# Designing a minibinder against ribonuclease VapC

The target is VapC, a bacterial ribonuclease. Its binding site is mostly helical, with a hydrophobic patch bordered by polar and acidic side chains. All structures and binding effects here are computed, not measured.

Target sequence: MILLDSSAWIEYFTKGPLSKEITHTIKSEEDILVPTIVIFEVYRKIKQLVSAEEGLIATAFLSSFDSIELTREIALSAADLSSEHHLGMADSFILATAQHHNALLITLDHDFIKIPGVKVLKRK

Starting binder, 88 residues: QRRILSRDEAREIARSAGGSSKPFIERALRRAESADEAQAEEFRRILAAALLEVLSERFPEIPLRPTRRLYAELRRTGEQLLRARAAQ

Computed backbone of the complex, before any changes:
């Protein structure tokens, strides 16, 4: 069970250097979790840089996976993780969602490098 | 080091995604302008089907499962596209 954050999804959509590794991971995993906050971040970024239509297309693709809504329990855990790891709000919700579901968080964001249960993808 | 989407990467998204989907979406939207209520419901089904085709073309490496959940989300996406166009 894996959870890709928006940085990993953007790498996939842009066919960046790590996109083939991400594609392989998606194809090999039975359960891909997509938190609603990841949908928010992907939509906002693509809408800002390309168009609303392209943002809607990309997030429609994300809807083919398991969508995970923010809950009170996850929100309280996210607040604690935010303080513990000095994470911004979005990153803390993403980490809390991954921990709640026992999912491996996959990200390109170096801010997660020292956090257990996170795989930070790096270019060589 | 946070992954930041560059302007060139944004252009690649537009190039790889936009060229194949826009004609289907434009045709579906034009038909919605001429539809009564019953035709509008059928039209939303057609738009959802066109969106599924677009997704299958853009992401051929990952097979989509046309579940009831995915279909419901594609109908919602179609409605959002119609609203976005009406607001122009």
């Amino acid at each position: 069970m894996i959870l890709l954050d928006s940085s990993a999804w953007i790498e996939y959509f842009t066919k960046g250097p790590l996109s083939k590794e991400i594609t392989h991971t998606i194809k090999s995993e039975e359960d891909i979790l997509v938190p609603t906050i990841v949908i928010f971040e992907v939509y906002r970024k693509i809408k800002q840089l390309v168009s609303a239509e392209e943002g809607l297309i990309a997030t429609a693709f994300l809807s083919s996976f398991d969508s995970i809504e923010l809950t009170r329990e996850i929100a309280l855990s996210a607040a604690d993780l935010s303080s513990e790891h000095h994470l911004g709000m979005a990153d803390s919700f993403i980490l809390a969602t991954a921990q709640h579901h026992n999912a491996l968080l996959i990200t390109l964001d170096h801010d997660f490098i020292k956090i257990p249960g996170v795989k930070v993808l790096k270019r060589k | 080091q946070r992954r930041i989407l560059s302007r060139d990467e944004a252009r690649e998204i537009a190039r790889s995604a936009g060229g194949s989907s826009k004609p289907f979406i434009e045709r579906a939207l034009r038909r919605a302008e001429s539809a009564d209520e019953a035709q509008a419901e059928e039209f939303r089904r057609i738009l959802a089907a066109a969106l599924l085709e677009v997704l299958s073309e853009r992401f051929p490496e990952i097979p989509l499962r046309p579940t009831r959940r995915l279909y419901a989300e594609l109908r919602r996406t179609g409605e959002q596209l119609l609203r976005a166009r009406a607001a122009q």

Each trial alters the working design, the best binder so far, which is replaced only when a variant improves on it.

## Trial 1

Problem: Binder Leu55 lies against target Ile57, Ala60 and Phe61, and binder Phe59 against Tyr12, Phe13 and Phe61. Good or bad for binding: Leu55Tyr with Phe59Tyr?

Solution: Bad, with a large predicted loss and no reliable pose. Added bulk and hydroxyl groups may fit this hydrophobic patch poorly, though either substitution could be responsible.

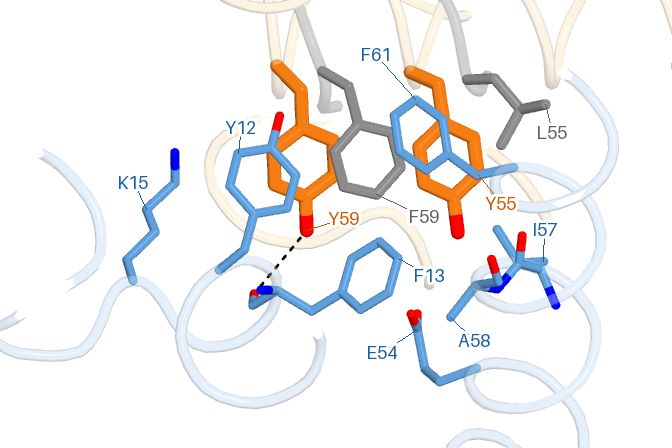
Leu55Tyr and Phe59Tyr near target Tyr12, Phe13, Ile57 and Phe61, with old side chains gray, new ones orange and target residues blue. Here and below, any dashes link polar atoms that lie close in one sampled model; a bond that most other predictions lack is treated as absent in the text.

## Trial 2

Problem: Binder Arg58 forms a salt bridge with target Glu54 and rests on Ile57. Would Arg58His disrupt binding?

Solution: Yes, predicted binding weakens. His58 makes no lasting contact, probably because histidine is shorter and mostly uncharged. Contacts of binder Arg2 and Ile13 also rearrange.

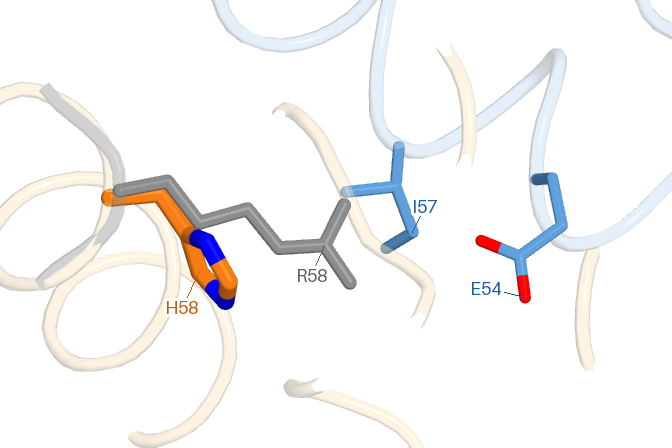
Arg58His beside target Glu54 and Ile57.

## Trial 3

Problem: Binder Arg2 pairs with target Asp91, Asp109 and Asp111, Arg3 sits near target Arg123, and Gly78 has no steady contact. True or false: Arg2Glu, Arg3Glu and Gly78Leu together strengthen binding.

Solution: False; modelled binding gets weaker and the pose becomes uncertain. Glu2 could repel the aspartates, but its effect is not isolated.

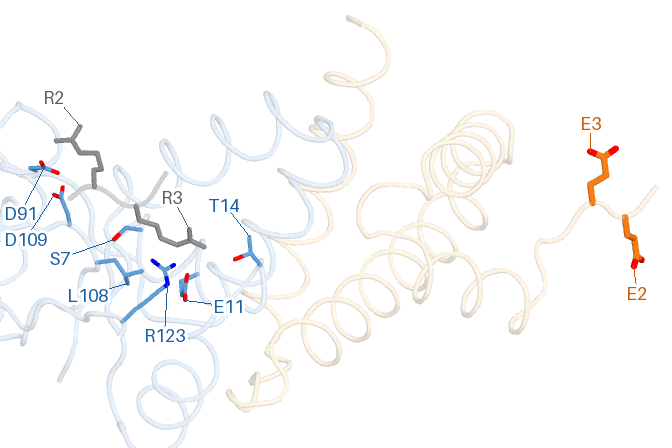
Arg2Glu and Arg3Glu, overlaid on the earlier pose, near target Asp91, Asp109 and Arg123.

## Trial 4

Problem: Binder Arg3 is near target Arg123, Glu61 touches Thr23, and Leu74 grazes Ala60. In your view, do Arg3Tyr, Glu61Tyr and Leu74Val make the binder stick better?

Solution: No, predicted binding is far worse, with no dependable placement. Tyr61 might crowd the site's edge, or the shorter Val74 might loosen the binder's own packing.

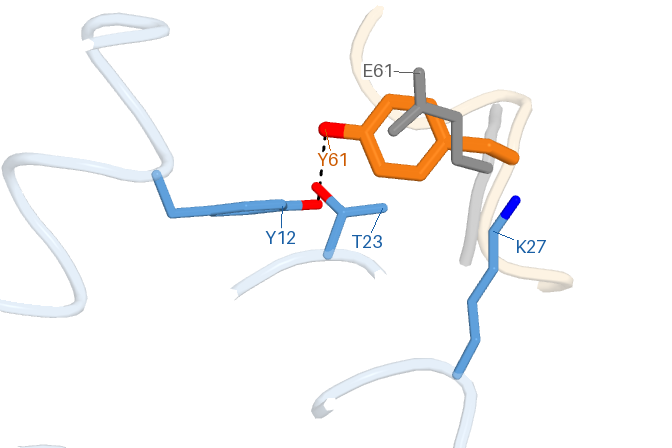
Glu61Tyr near target Tyr12, Thr23 and Lys27.

## Trial 5

Problem: Binder Leu55 covers target Ile57, Ala60 and Phe61, while Leu74 only brushes Ala60. Is Leu55Ala with Leu74Glu an upgrade?

Solution: No, a predicted downgrade, and the pose is unresolved. Alanine removes hydrophobic surface and glutamate puts a charge nearby; either could hurt.

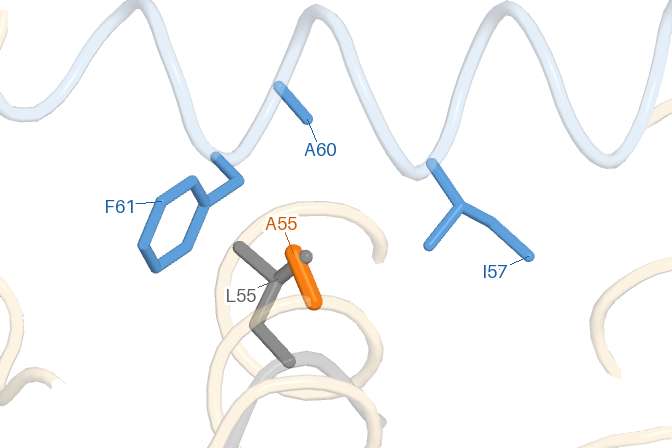
Leu55Ala facing target Ile57, Ala60 and Phe61.

## Trial 6

Problem: Binder Arg3 lies near the like-charged target Arg123, and Ser21 just reaches Glu54. Good or bad for binding: Arg3Glu with Ser21Asp?

Solution: Good, by prediction, and both enter the working design. Neither new residue holds a target contact. The pose shifts, bringing binder Leu70 onto target Ser63 and breaking the salt bridges of binder Arg2, which thus appear dispensable. Relieved repulsion may contribute, but the pair is not tested separately.

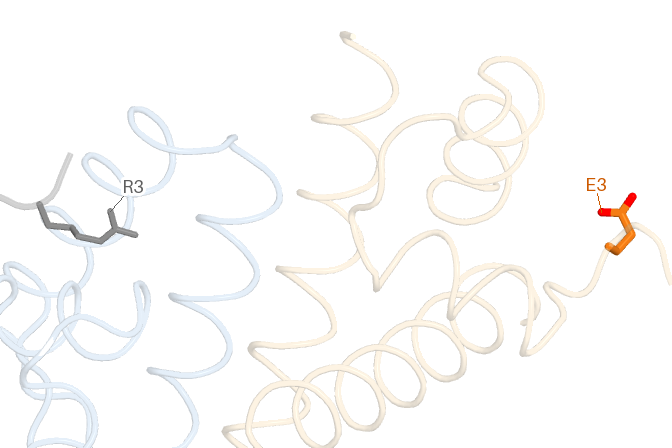
Arg3Glu, with the old binder overlaid on the new pose and no target residue close enough to draw.

## Trial 7

Problem: Binder Phe59 nestles among target Tyr12, Phe13 and Phe61. Would Phe59Val disrupt binding?

Solution: Yes, severely in the prediction, which finds no convincing pose. Valine is hydrophobic but probably too small to replace a ring in this aromatic cluster.

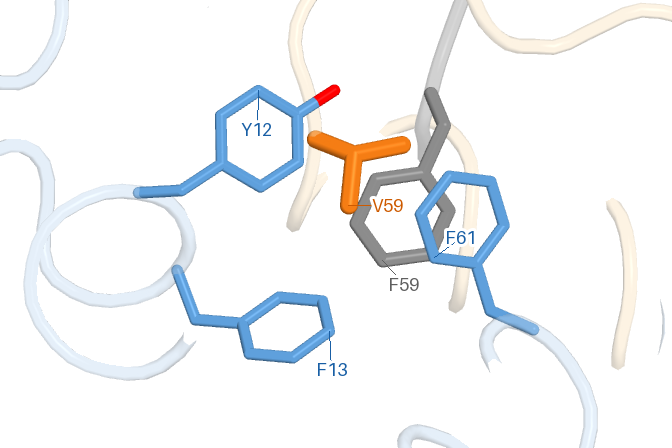
Phe59Val among target Tyr12, Phe13 and Phe61.

## Trial 8

Problem: Binder Ser16 touches target Glu53 and hydrogen-bonds to Glu54, while Arg69 skims Phe65 and Ser67. True or false: Ser16Glu with Arg69Leu strengthens binding.

Solution: False; computed binding falls sharply. Neither new residue keeps a steady contact, although binder Arg85 gains a salt bridge with target Glu53. Repulsion between Glu16 and the target's glutamates is plausible, but Leu69 may share the blame.

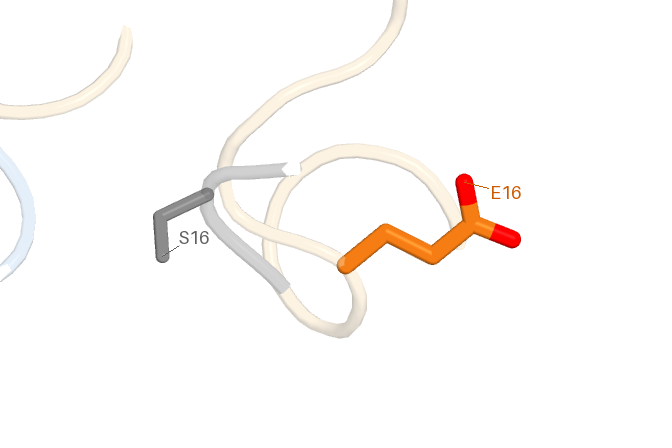
Ser16Glu, with the old binder overlaid on the new pose and no target residue near enough to show.

## Trial 9

Problem: Binder Leu64, in a loop, leans on target Phe61. Would you expect Leu64Ala to make the binder stick better?

Solution: No, predicted binding is much worse, and the binder cannot be placed reliably. Leucine likely both covers Phe61 and braces its own loop, jobs for which a methyl group is too short.

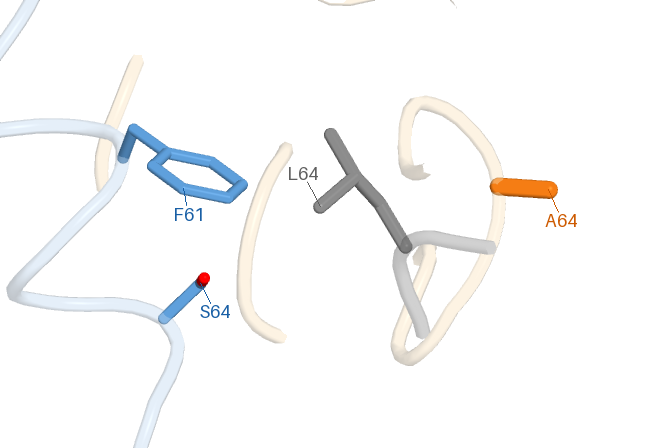
Leu64Ala beside target Phe61 and Ser64.

## Trial 10

Problem: Binder Glu79, in the fourth helix, has no steady target contact. Is Glu79Val an upgrade?

Solution: Yes, a predicted upgrade, and it joins the working design. Val79 also stays clear of the target, so contacts do not explain the gain.

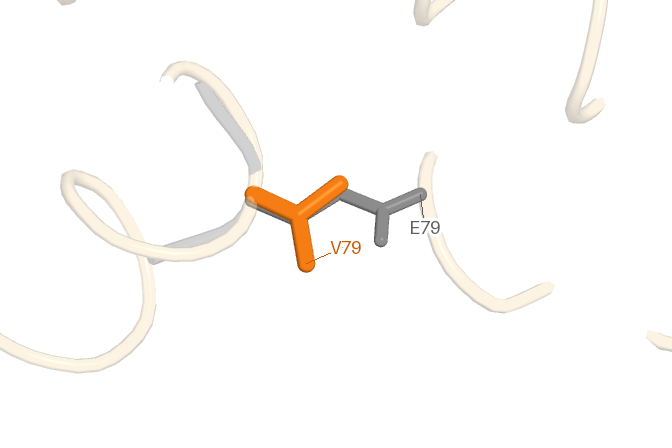
Glu79Val, with no target residue close enough to draw.

## Trial 11

Problem: Binder Ser16 touches target Glu53 and hydrogen-bonds to Glu54, Glu61 meets Thr23, and Ile62 sits against Ile26, Phe61 and Phe65. Good or bad for binding: Ser16Phe, Glu61Ser and Ile62Leu?

Solution: Bad, by a wide predicted margin, with no trustworthy pose. Phe16 cannot make serine's hydrogen bond, Ser61 has less reach and Leu62 branches differently; any of these might matter.

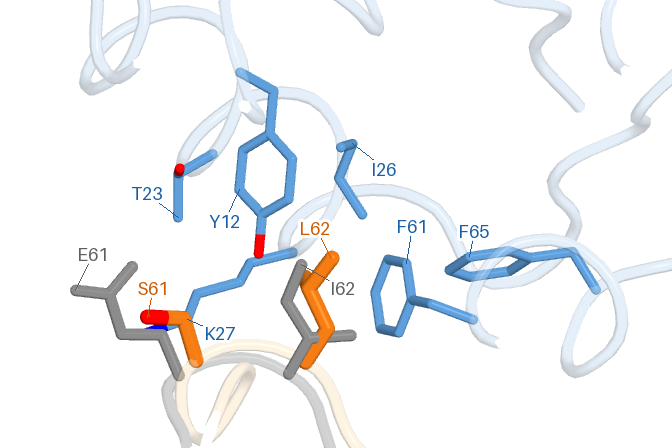
Glu61Ser and Ile62Leu near target Thr23, Ile26, Phe61 and Phe65.

## Trial 12

Problem: Binder Glu12, in the first helix, makes no lasting target contact. Would Glu12Ala disrupt binding?

Solution: No, predicted binding looks undisturbed, and the working design keeps Glu12. Ala12 is also out of contact. Binder Ser16 loses its hydrogen bond to target Glu54, suggesting that this bond is not essential.

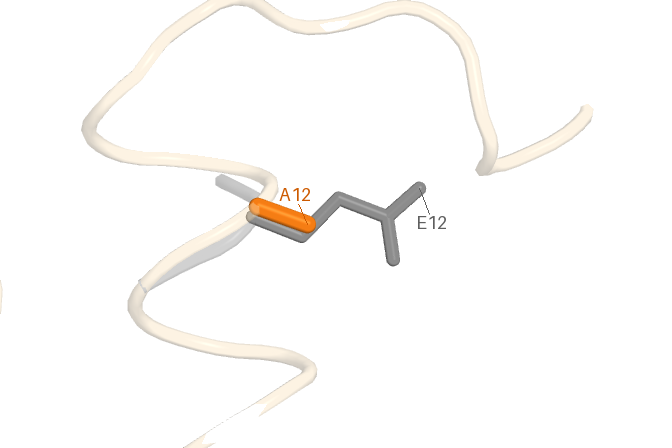
Glu12Ala, with no target residue within drawing range.

## Trial 13

Problem: Binder Ala84 touches target Glu53. True or false: Ala84Leu strengthens binding.

Solution: False; modelled binding is essentially unchanged, so Ala84 stays. Leu84 also reaches target Ala52, and new salt bridges link binder Glu61 to Lys15 and binder Arg85 to Glu53. However, binder Ser16 and Gln88 let go of Glu53, so gains and losses may cancel.

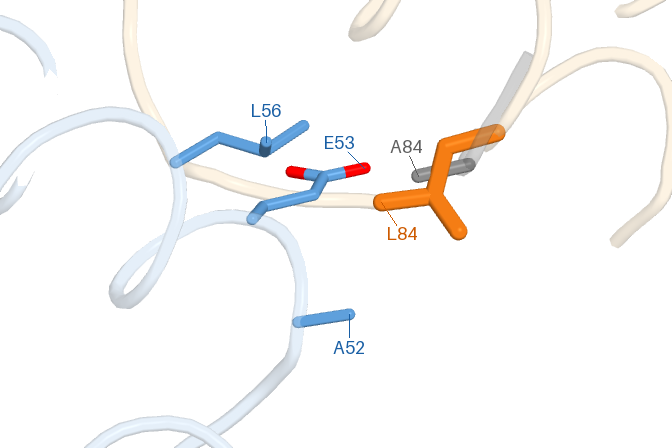
Ala84Leu near target Ala52, Glu53 and Leu56.

## Trial 14

Problem: Binder Leu55 rests on target Ala60 and Phe61, and binder Glu61 on Thr23. What is your view: does Leu55Asn with Glu61Tyr help the binder stick?

Solution: No, predicted binding is far worse and the pose is uncertain. A polar amide likely suits the hydrophobic patch poorly, though Tyr61 also appears in the large loss of trial 4.

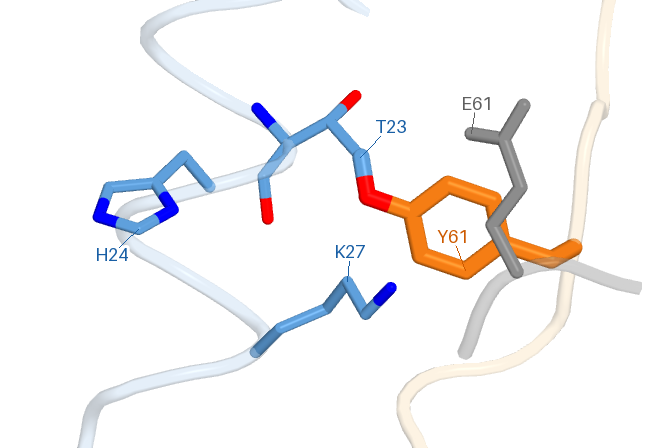
Glu61Tyr near target Thr23, His24 and Lys27.

## Trial 15

Problem: Binder Glu3, Glu12 and Leu52 all lack steady target contacts. Is the combination of Glu3Arg, Glu12Ala and Leu52Phe an upgrade?

Solution: Yes, a computed upgrade, and all three enter the working design. None gains a steady contact. Glu12Ala alone was neutral, so the other two or the combination probably matter, perhaps with Phe52 firming up the helix bearing Leu55. The return of Arg3 also cautions against crediting Glu3 in trial 6.

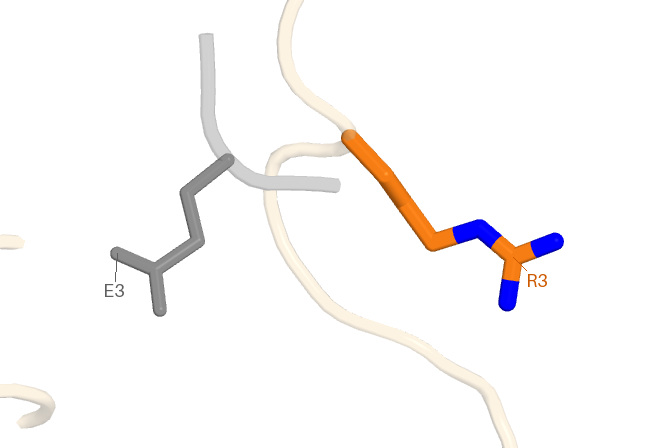
Glu3Arg, with no target residue near enough to show.

## Trial 16

Problem: Binder Gln80 lies on target Leu56, and Leu81 on Glu53, Leu56 and Ile57. Good or bad for binding: Gln80Glu with Leu81Phe?

Solution: Bad, as predicted binding drops. Both positions keep their partners, and binder Leu55 even regains target Ile57, so the contacts give no clear cause. Added negative charge near Glu53 or an awkward ring fit are possibilities.

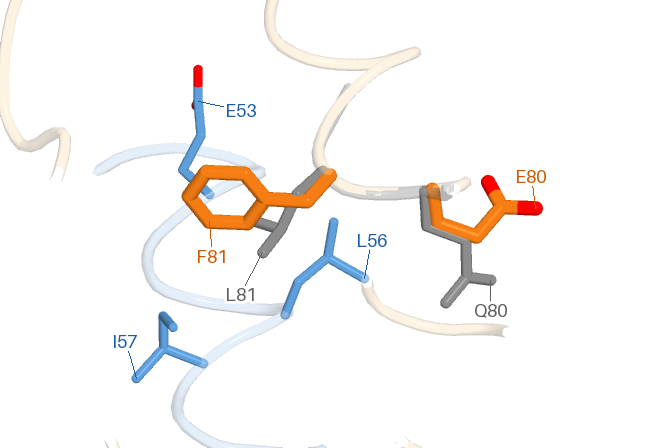
Gln80Glu and Leu81Phe against target Glu53, Leu56 and Ile57.

## Trial 17

Problem: Binder Leu51 grazes target Ile57, Glu61 hydrogen-bonds to Tyr12 and touches Thr23, and Ala84 meets Glu53. Would Leu51Gln, Glu61Thr and Ala84Gln disrupt binding?

Solution: Yes, the predicted disruption is large, leaving no credible pose. Threonine may fall short of Tyr12, or Gln51 may disturb hydrophobic packing; the effects cannot be separated.

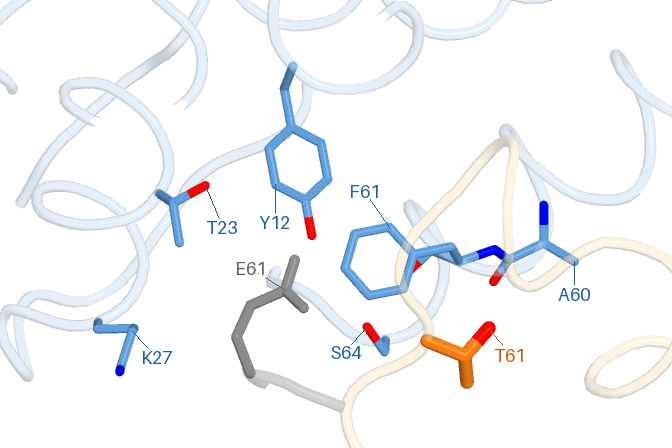
Glu61Thr, overlaid on the earlier pose, near target Tyr12, Thr23 and Lys27.

## What the target wants

The best design comes from trial 15 and differs from the start by Glu12Ala, Ser21Asp, Leu52Phe and Glu79Val. It is predicted to bind far better, with a confidently modelled interface.

Final sequence: QRRILSRDEARAIARSAGGSDKPFIERALRRAESADEAQAEEFRRILAAALFEVLSERFPEIPLRPTRRLYAELRRTGVQLLRARAAQ

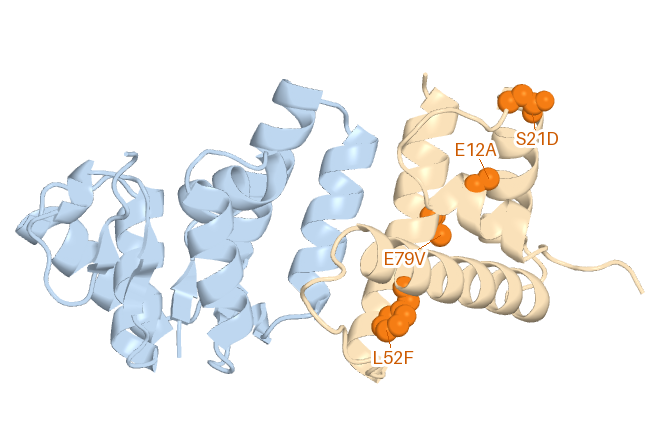
The final complex, with the target pale blue, the binder pale orange and side chains that differ from the start as orange spheres.

The predictions favor a hydrophobic core of binder Leu55, Phe59, Ile62 and Leu64 around target Phe61. Single substitutions support an aromatic ring at 59, a large aliphatic side chain at 64 and a long, positive one at 58 to pair with target Glu54. Evidence for leucine at 55, isoleucine at 62, glutamate at 61 and a small polar residue at 16 comes only from combined changes.

Along the binder's fourth helix, Leu70 and Glu73 meet target Ser63, while Thr77, Gln80 and Leu81 cover Leu56. Position 84 accepts alanine or leucine.

The predictions argue against shrinking the core side chains and, less firmly, against making them polar or adding acids near target Glu53 and Glu54. They favor preserving the contact face and exploring the positions behind and around it, since none of the retained substitutions touches the target steadily.